Mutating a minibinder against a heptose bisphosphate phosphatase

The most distinctive residue at this site is a serine at the start of a target helix, where polar and hydrophobic side chains of the binder meet. The target is D,D-heptose 1,7-bisphosphate phosphatase from an unclassified Oleiphilus, possibly just one domain of it, and the minibinder has 64 residues. All structures and binding effects here are computed, not measured.

Target sequence: MTTPTRKALLLDRDGVINVNHGYVHRQEDCDFVDGIFDLCKEAQRKSYAIIIVTNQSGIARKYYDEATFQSFTHWIESMFSKQGIRVQHTYHCPHHPKFSQPCTCRKPRPGMITKATRDFKLRLAESILVGDSSSDVSVARTAGVGKAVLFKDPNVHSAHRSRIFPELYLEKSKRFYKTRSLSSVTRLL

Starting binder: QPPPLLAAFRRRGGDDDEELEEARVFVRMVGIDLDAYLNGTYSEEELANLARFDAEWVDLDLFQ

Co-folded model of the target and the binder:
């Protein structure tokens, strides 16, 4: 019998770790999102495993190949390592319904999260997923991830005026959160 | 009129296939018609579904 023992911070890559410039696959095109390293350091201090879960349809589209993706991924992981952050694993889906065979791994399908759960014995109900798209939120809902955060980087999206309610208190019992700042996610850890 | 959360799910432009796929995921998650989403014209039932979906969310930026 396998007992789930670990909570995870599950991260989309494009739009969360690196700015989504479209099919980013080379280190010279990678701009890290403000606050990603500080978020991961705090999550690690709170005993979250750091795991990347990313759709990479550029492979199916033949914009880059698996070797290019792996080389870029190893570089990203080394940059995290230089910050004292261990990325436990990067899961990716190289498929797209228009350009490749059907699969079970492309978000919102749960295959990558299911594999991560098995590999690391994850307690998904105590885990947090951070993504920038409906596919991320949808997979978190259906796979049973305890909290999902929709992050919209203000440097690539239209600015939104925050409403500030001084009497409001953070309701940590909710499952779904939105933010324009990764530093705000630390409140959920 | 569309709920504020709807704007947060829209992706910045680029690939039409990716945007359409994300729209299909969104409308299925919320329970609205794809054509209604693309037109921005919603029935009363669809507006209620959007409002119910929006009520599930906490804006972390309100706790600054």
């Amino acid at each position: 019998m396998t007992t789930p023992t670990r909570k995870a911070l599950l991260l989309d890559r494009d739009g969360v770790i690196n700015v989504n410039h479209g099919y980013v696959h080379r280190q010279e095109d990678c701009d890290f999102v403000d606050g990603i390293f500080d978020l991961c350091k705090e999550a690690q201090r709170k005993s979250y495993a750091i795991i990347i879960v990313t759709n990479q349809s550029g492979i199916a589209r033949k914009y880059y190949d698996e070797a290019t993706f792996q080389s870029f991924t190893h570089w990203i992981e080394s940059m995290f390592s230089k910050q004292g952050i261990r990325v436990q694993h990067t899961y990716h889906c190289p498929h797209h319904p228009k350009f490749s065979q059907p699969c079970t791994c492309r978000k919102p399908r749960p295959g990558m999260i299911t594999k991560a759960t098995r590999d690391f014995k994850l307690r998904l109900a105590e885990s947090i997923l951070v993504g920038d798209s409906s596919s991320d939120v949808s997979v978190a809902r259906t796979a049973g991830v305890g909290k999902a955060v929709l992050f919209k980087d203000p440097n690539v999206h239209s600015a939104h005026r925050s409403r500030i309610f001084p009497e409001l208190y953070l309701e940590k019992s909710k499952r779904f959160y939105k933010t324009r700042s990764l530093s705000s996610v630390t409140r959920l850890l | 009129q569309p709920p504020p959360l709807l704007a947060a799910f829209r992706r910045r432009g680029g690939d039409d296939d990716e945007e359409l796929e994300e729209a299909r995921v969104f409308v299925r998650m919320v329970g609205i018609d794809l054509d209604a989403y693309l037109n921005g014209t919603y029935s009363e039932e669809e507006l209620a579904n959007l409002a119910r979906f929006d009520a599930e969310w906490v804006d972390l930026d309100l706790f600054q």

That serine is the target's S134. The binder's first two helices lie around it, while its C-terminal tail pairs with the target strand running from F176 to T179. Each mutation is made in the binder, on the current lead, which at first is the starting design.

1. D61T is predicted to perform worse against the target than the current lead. In the binder's tail, D61 hydrogen-bonds to the target's T179 and the backbone of R180, whereas threonine only grazes T179. Small gains elsewhere apparently cannot replace the carboxylate's bonds.

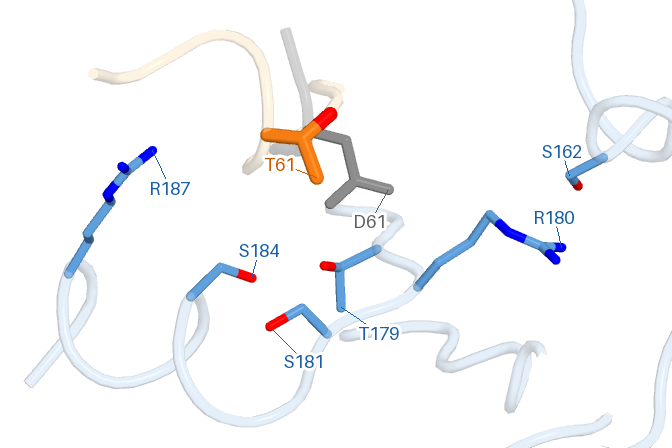
D61T near target T179, R180 and S184, with the old side chain in gray, the new one in orange and target residues in blue. Only one of the repeated predictions is pictured each time, with dashes for its possible hydrogen bonds; the text counts only contacts that most of the models share.

2. I32V computes as positive for binding and becomes the current lead. Neither side chain at this loop position keeps in touch with the target, so the contacts don't explain the gain. The smaller residue may suit the binder's own fold.

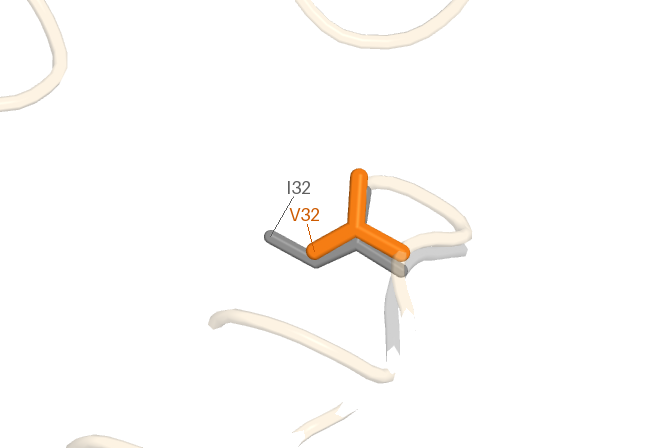
I32V, with no target residue close enough to draw.

3. For V30A, the predicted binding call is a large loss. V30, in the binder's second helix, has no lasting target contact, yet the mutant cannot be placed reliably on the target. My guess is that valine supports internal packing that alanine is too small to maintain.

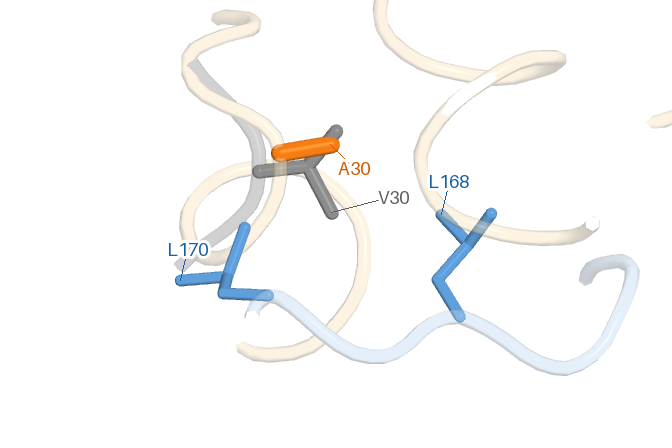
V30A with target L168 and L170.

4. I'd call E56Q a predicted loser for binding. E56, in the fourth helix, forms a salt bridge with the target's R141. Neutral glutamine gives that up and makes a backbone hydrogen bond with target S173 as the binder shifts, and the tail loses several contacts. The charge pair probably helps position the tail.

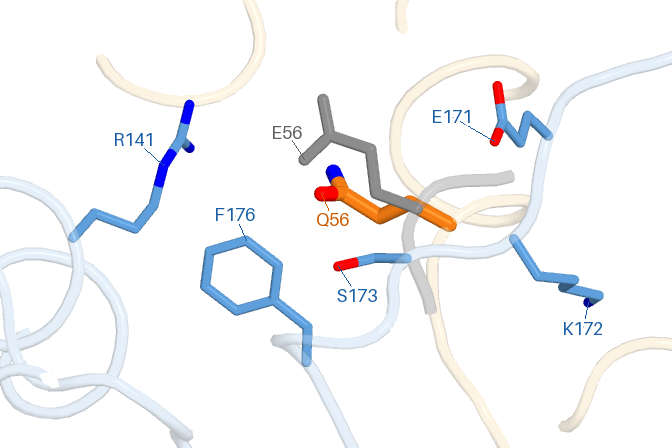
E56Q with target R141, S173 and F176.

5. With W57F, the complex is expected to form more readily, so this mutation joins I32V in the current lead. Phenylalanine keeps tryptophan's contacts with the target's V137, F176, Y177 and K178, but no longer reaches L150. Binder A8 now rests against target K152, and binder F26 against target S134, suggesting that the smaller ring lets the helices settle closer.

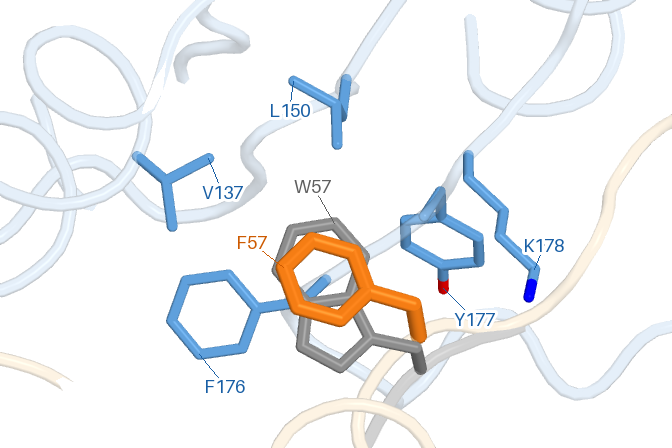
W57F among target V137, L150, F176, Y177 and K178.

6. R11W is a probable wash in the prediction and is not kept. The loop residue R11 has no consistent partner on the target. Tryptophan finds the target's N20, but binder L62 lets go of target F165, and the two changes may cancel.

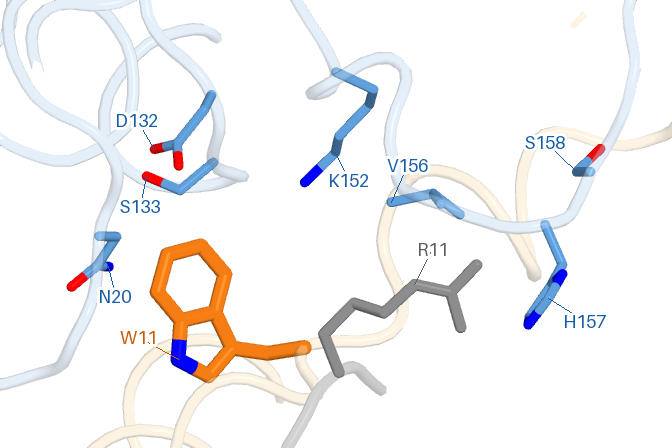
R11W near target N20, K152 and V156.

7. D61Q performs worse than the current lead in the modelling. By now D61 also hydrogen-bonds to the target's S184. Glutamine retains the bond to the R180 backbone and touches S181, but loses T179 and S184, while neighboring binder L62 separates from target F165. As with threonine, being polar seems insufficient here.

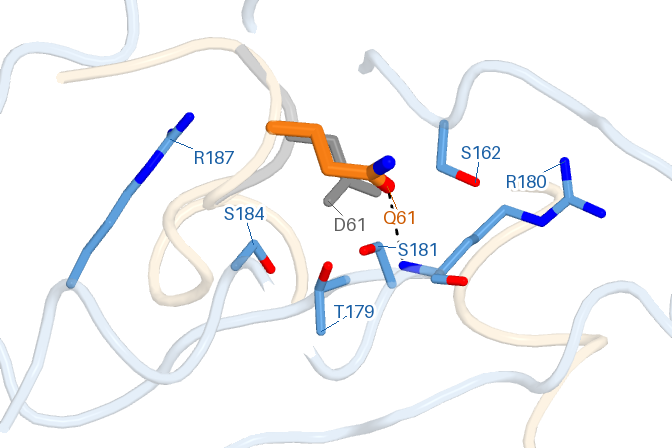
D61Q with target T179, R180, S181 and S184.

8. The computed outcome of D15T is negative for binding. D15, in the loop before the second helix, hydrogen-bonds to the target's Y23 and pairs with its R61. Threonine holds neither, the binder shifts, and A8 and F9 in its first helix lose contacts. The acid likely anchors this end of the interface.

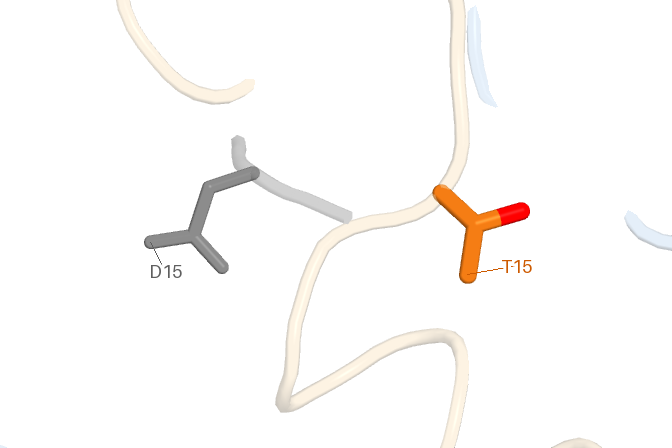
D15T, with the old binder laid onto the new pose and no target residue near enough to draw.

9. The call for F53N is a large loss in predicted binding. F53, in the fourth helix, only brushes the target's V137 and R141, but with asparagine no dependable binding arrangement emerges. Such light contact hardly explains that, so I suspect the ring holds the binder's own structure together.

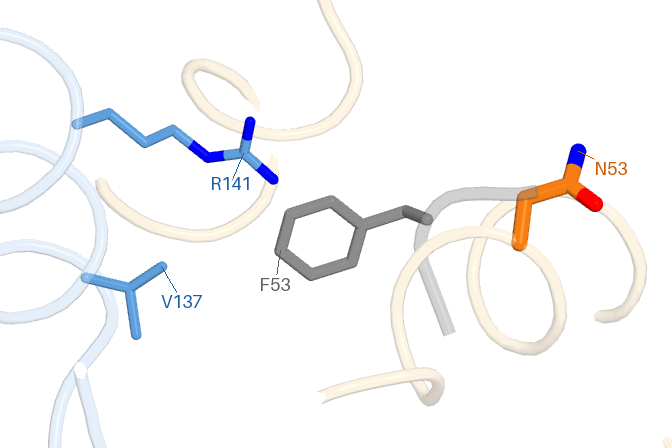
F53N laid onto the earlier design's pose, with target V137 and R141.

10. I'd rate E22Q a heavy loser for predicted binding. E22, in the second helix, hydrogen-bonds to the side chains and backbone of the target's S134 and S135. Glutamine preserves much of this and adds S133, although binder E21, F26 and M29 each lose a contact. Charge is the likely difference, since the exposed backbone NH groups at the start of a helix favor an anion.

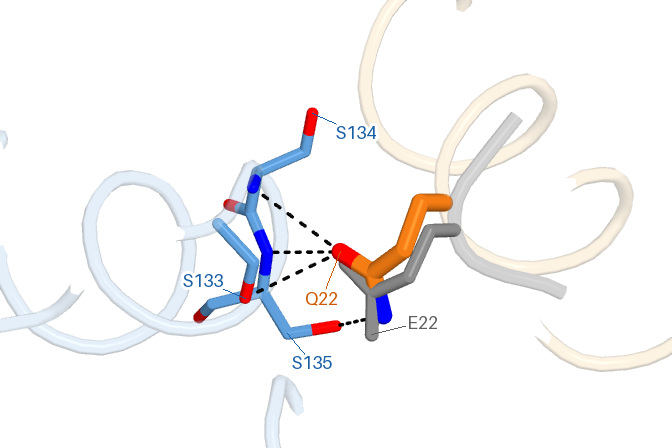
E22Q with target S133, S134 and S135.

11. If the binder takes D61Y, the complex is predicted to form much less readily. Tyrosine abandons the hydrogen bonds to the target's T179, R180 and S184 and leans on S181 instead. The binder shifts, losing contacts as far away as its own A8. Bulk probably compounds the loss of the carboxylate.

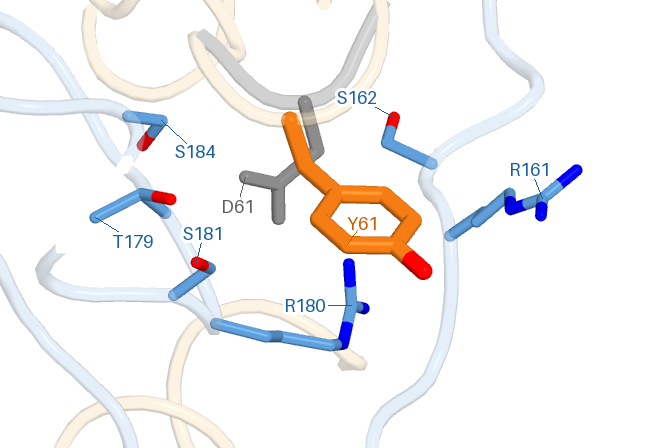
D61Y with target T179, R180, S181 and S184.

12. L60H is a probable impairment, and the computed effect is large. The tail's L60 nestles among the target's L170, Y177, T179, S184 and L188, and bonds backbone to backbone with K178. With histidine, the binder's placement becomes uncertain. A polar ring is presumably a poor fit for this largely hydrophobic pocket.

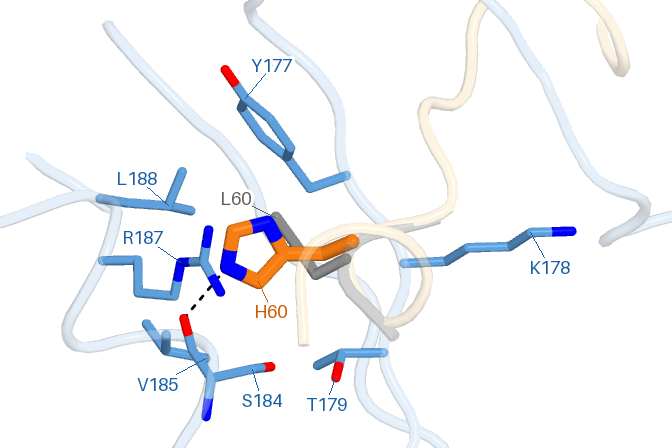
L60H among target Y177, T179, S184 and L188.

13. L62V is predicted to do worse than the current lead. L62 lies against the target's F165 and shares a backbone hydrogen bond with it. Valine loses both and just skims target L168, although binder Q64 gains a bond to target S184. The shorter, beta-branched side chain seems to lack the reach.

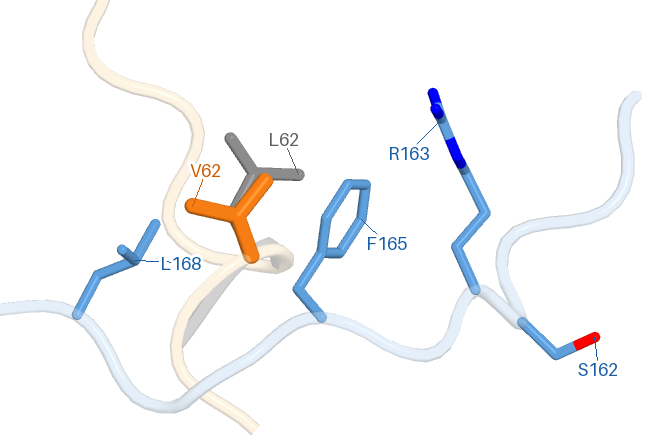
L62V with target F165 and L168.

14. Computed against the current lead, F63E is negative for binding. Near the tail's tip, F63 covers the target's L168, Y169 and L170, and its backbone bonds to R187. Glutamate keeps none of this, probably because a charge suits that greasy patch poorly. The binder's fourth helix picks up contacts, but its E22 loses bonds to target S134.

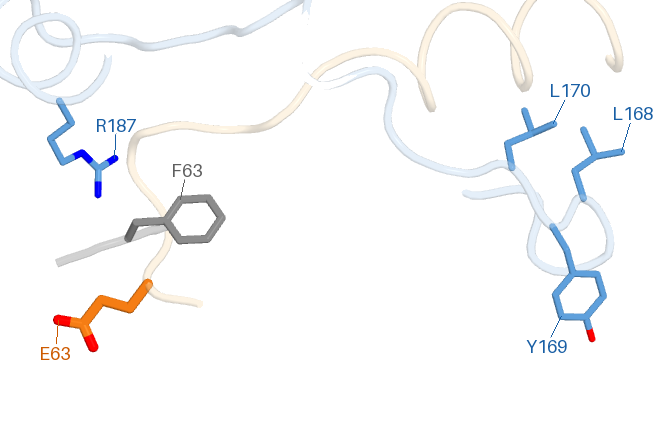
F63E with target L168, Y169, L170 and R187.

15. The predicted call for F63D is a loss. Aspartate likewise finds no lasting partner, and binder L60 and L62 lose interactions with target L170 and F165, respectively. Both acids fare poorly despite the target's nearby R187, which suggests that hydrophobic coverage matters more here than charge pairing.

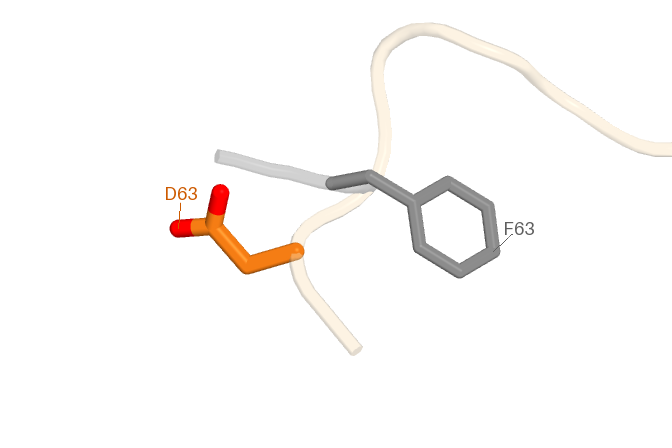
F63D, with the old binder laid onto the new pose and no target residue within drawing range.

16. I'd call D59K a big loser for modelled binding. D59 rests against the target's K178, whereas lysine forms a salt bridge with target E167. The binder shifts, and its A8 and F9 lose contacts. Repulsion from K178 and attraction to E167 may together pull the tail out of place.

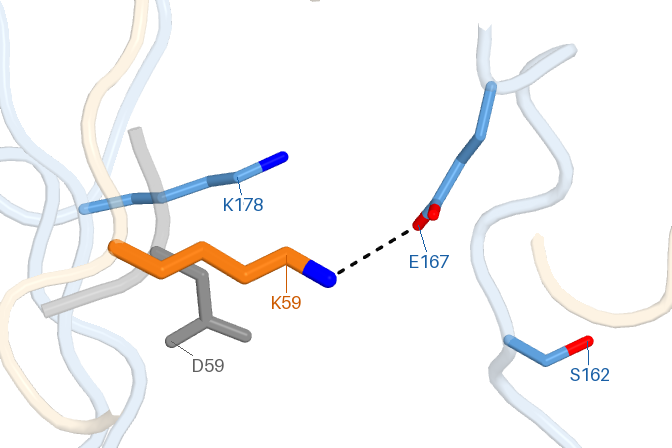
D59K with target E167 and K178.

The best design overall is I32V + W57F, predicted to bind far better than the start, with a confidently modelled interface.

Final binder: QPPPLLAAFRRRGGDDDEELEEARVFVRMVGVDLDAYLNGTYSEEELANLARFDAEFVDLDLFQ

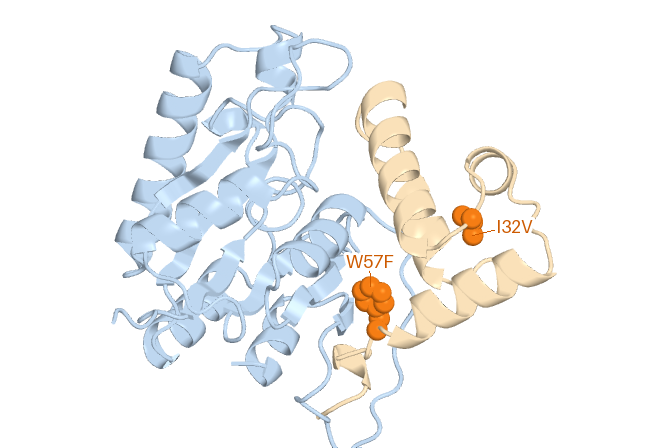
The final complex, with the target in pale blue, the binder in pale orange and the side chains that differ from the start as orange spheres.

For this target, the predictions favor acids at specific binder positions: E22 at the target's S134 and S135, D15 at its Y23 and R61, E56 at its R141, and D61 at its T179, R180 and S184. Along the tail, they favor phenylalanine over tryptophan at 57, aspartate over lysine at 59, leucines at 60 and 62, and phenylalanine at 63. Binder V30, V32 and F53 are also preferred, perhaps for the fold's sake, while position 11 tolerates arginine or tryptophan. The modelling argues against neutralizing the acids, even with similar amides, against shortening L62, and against putting polar or charged groups where L60 and F63 meet the target's hydrophobic surface.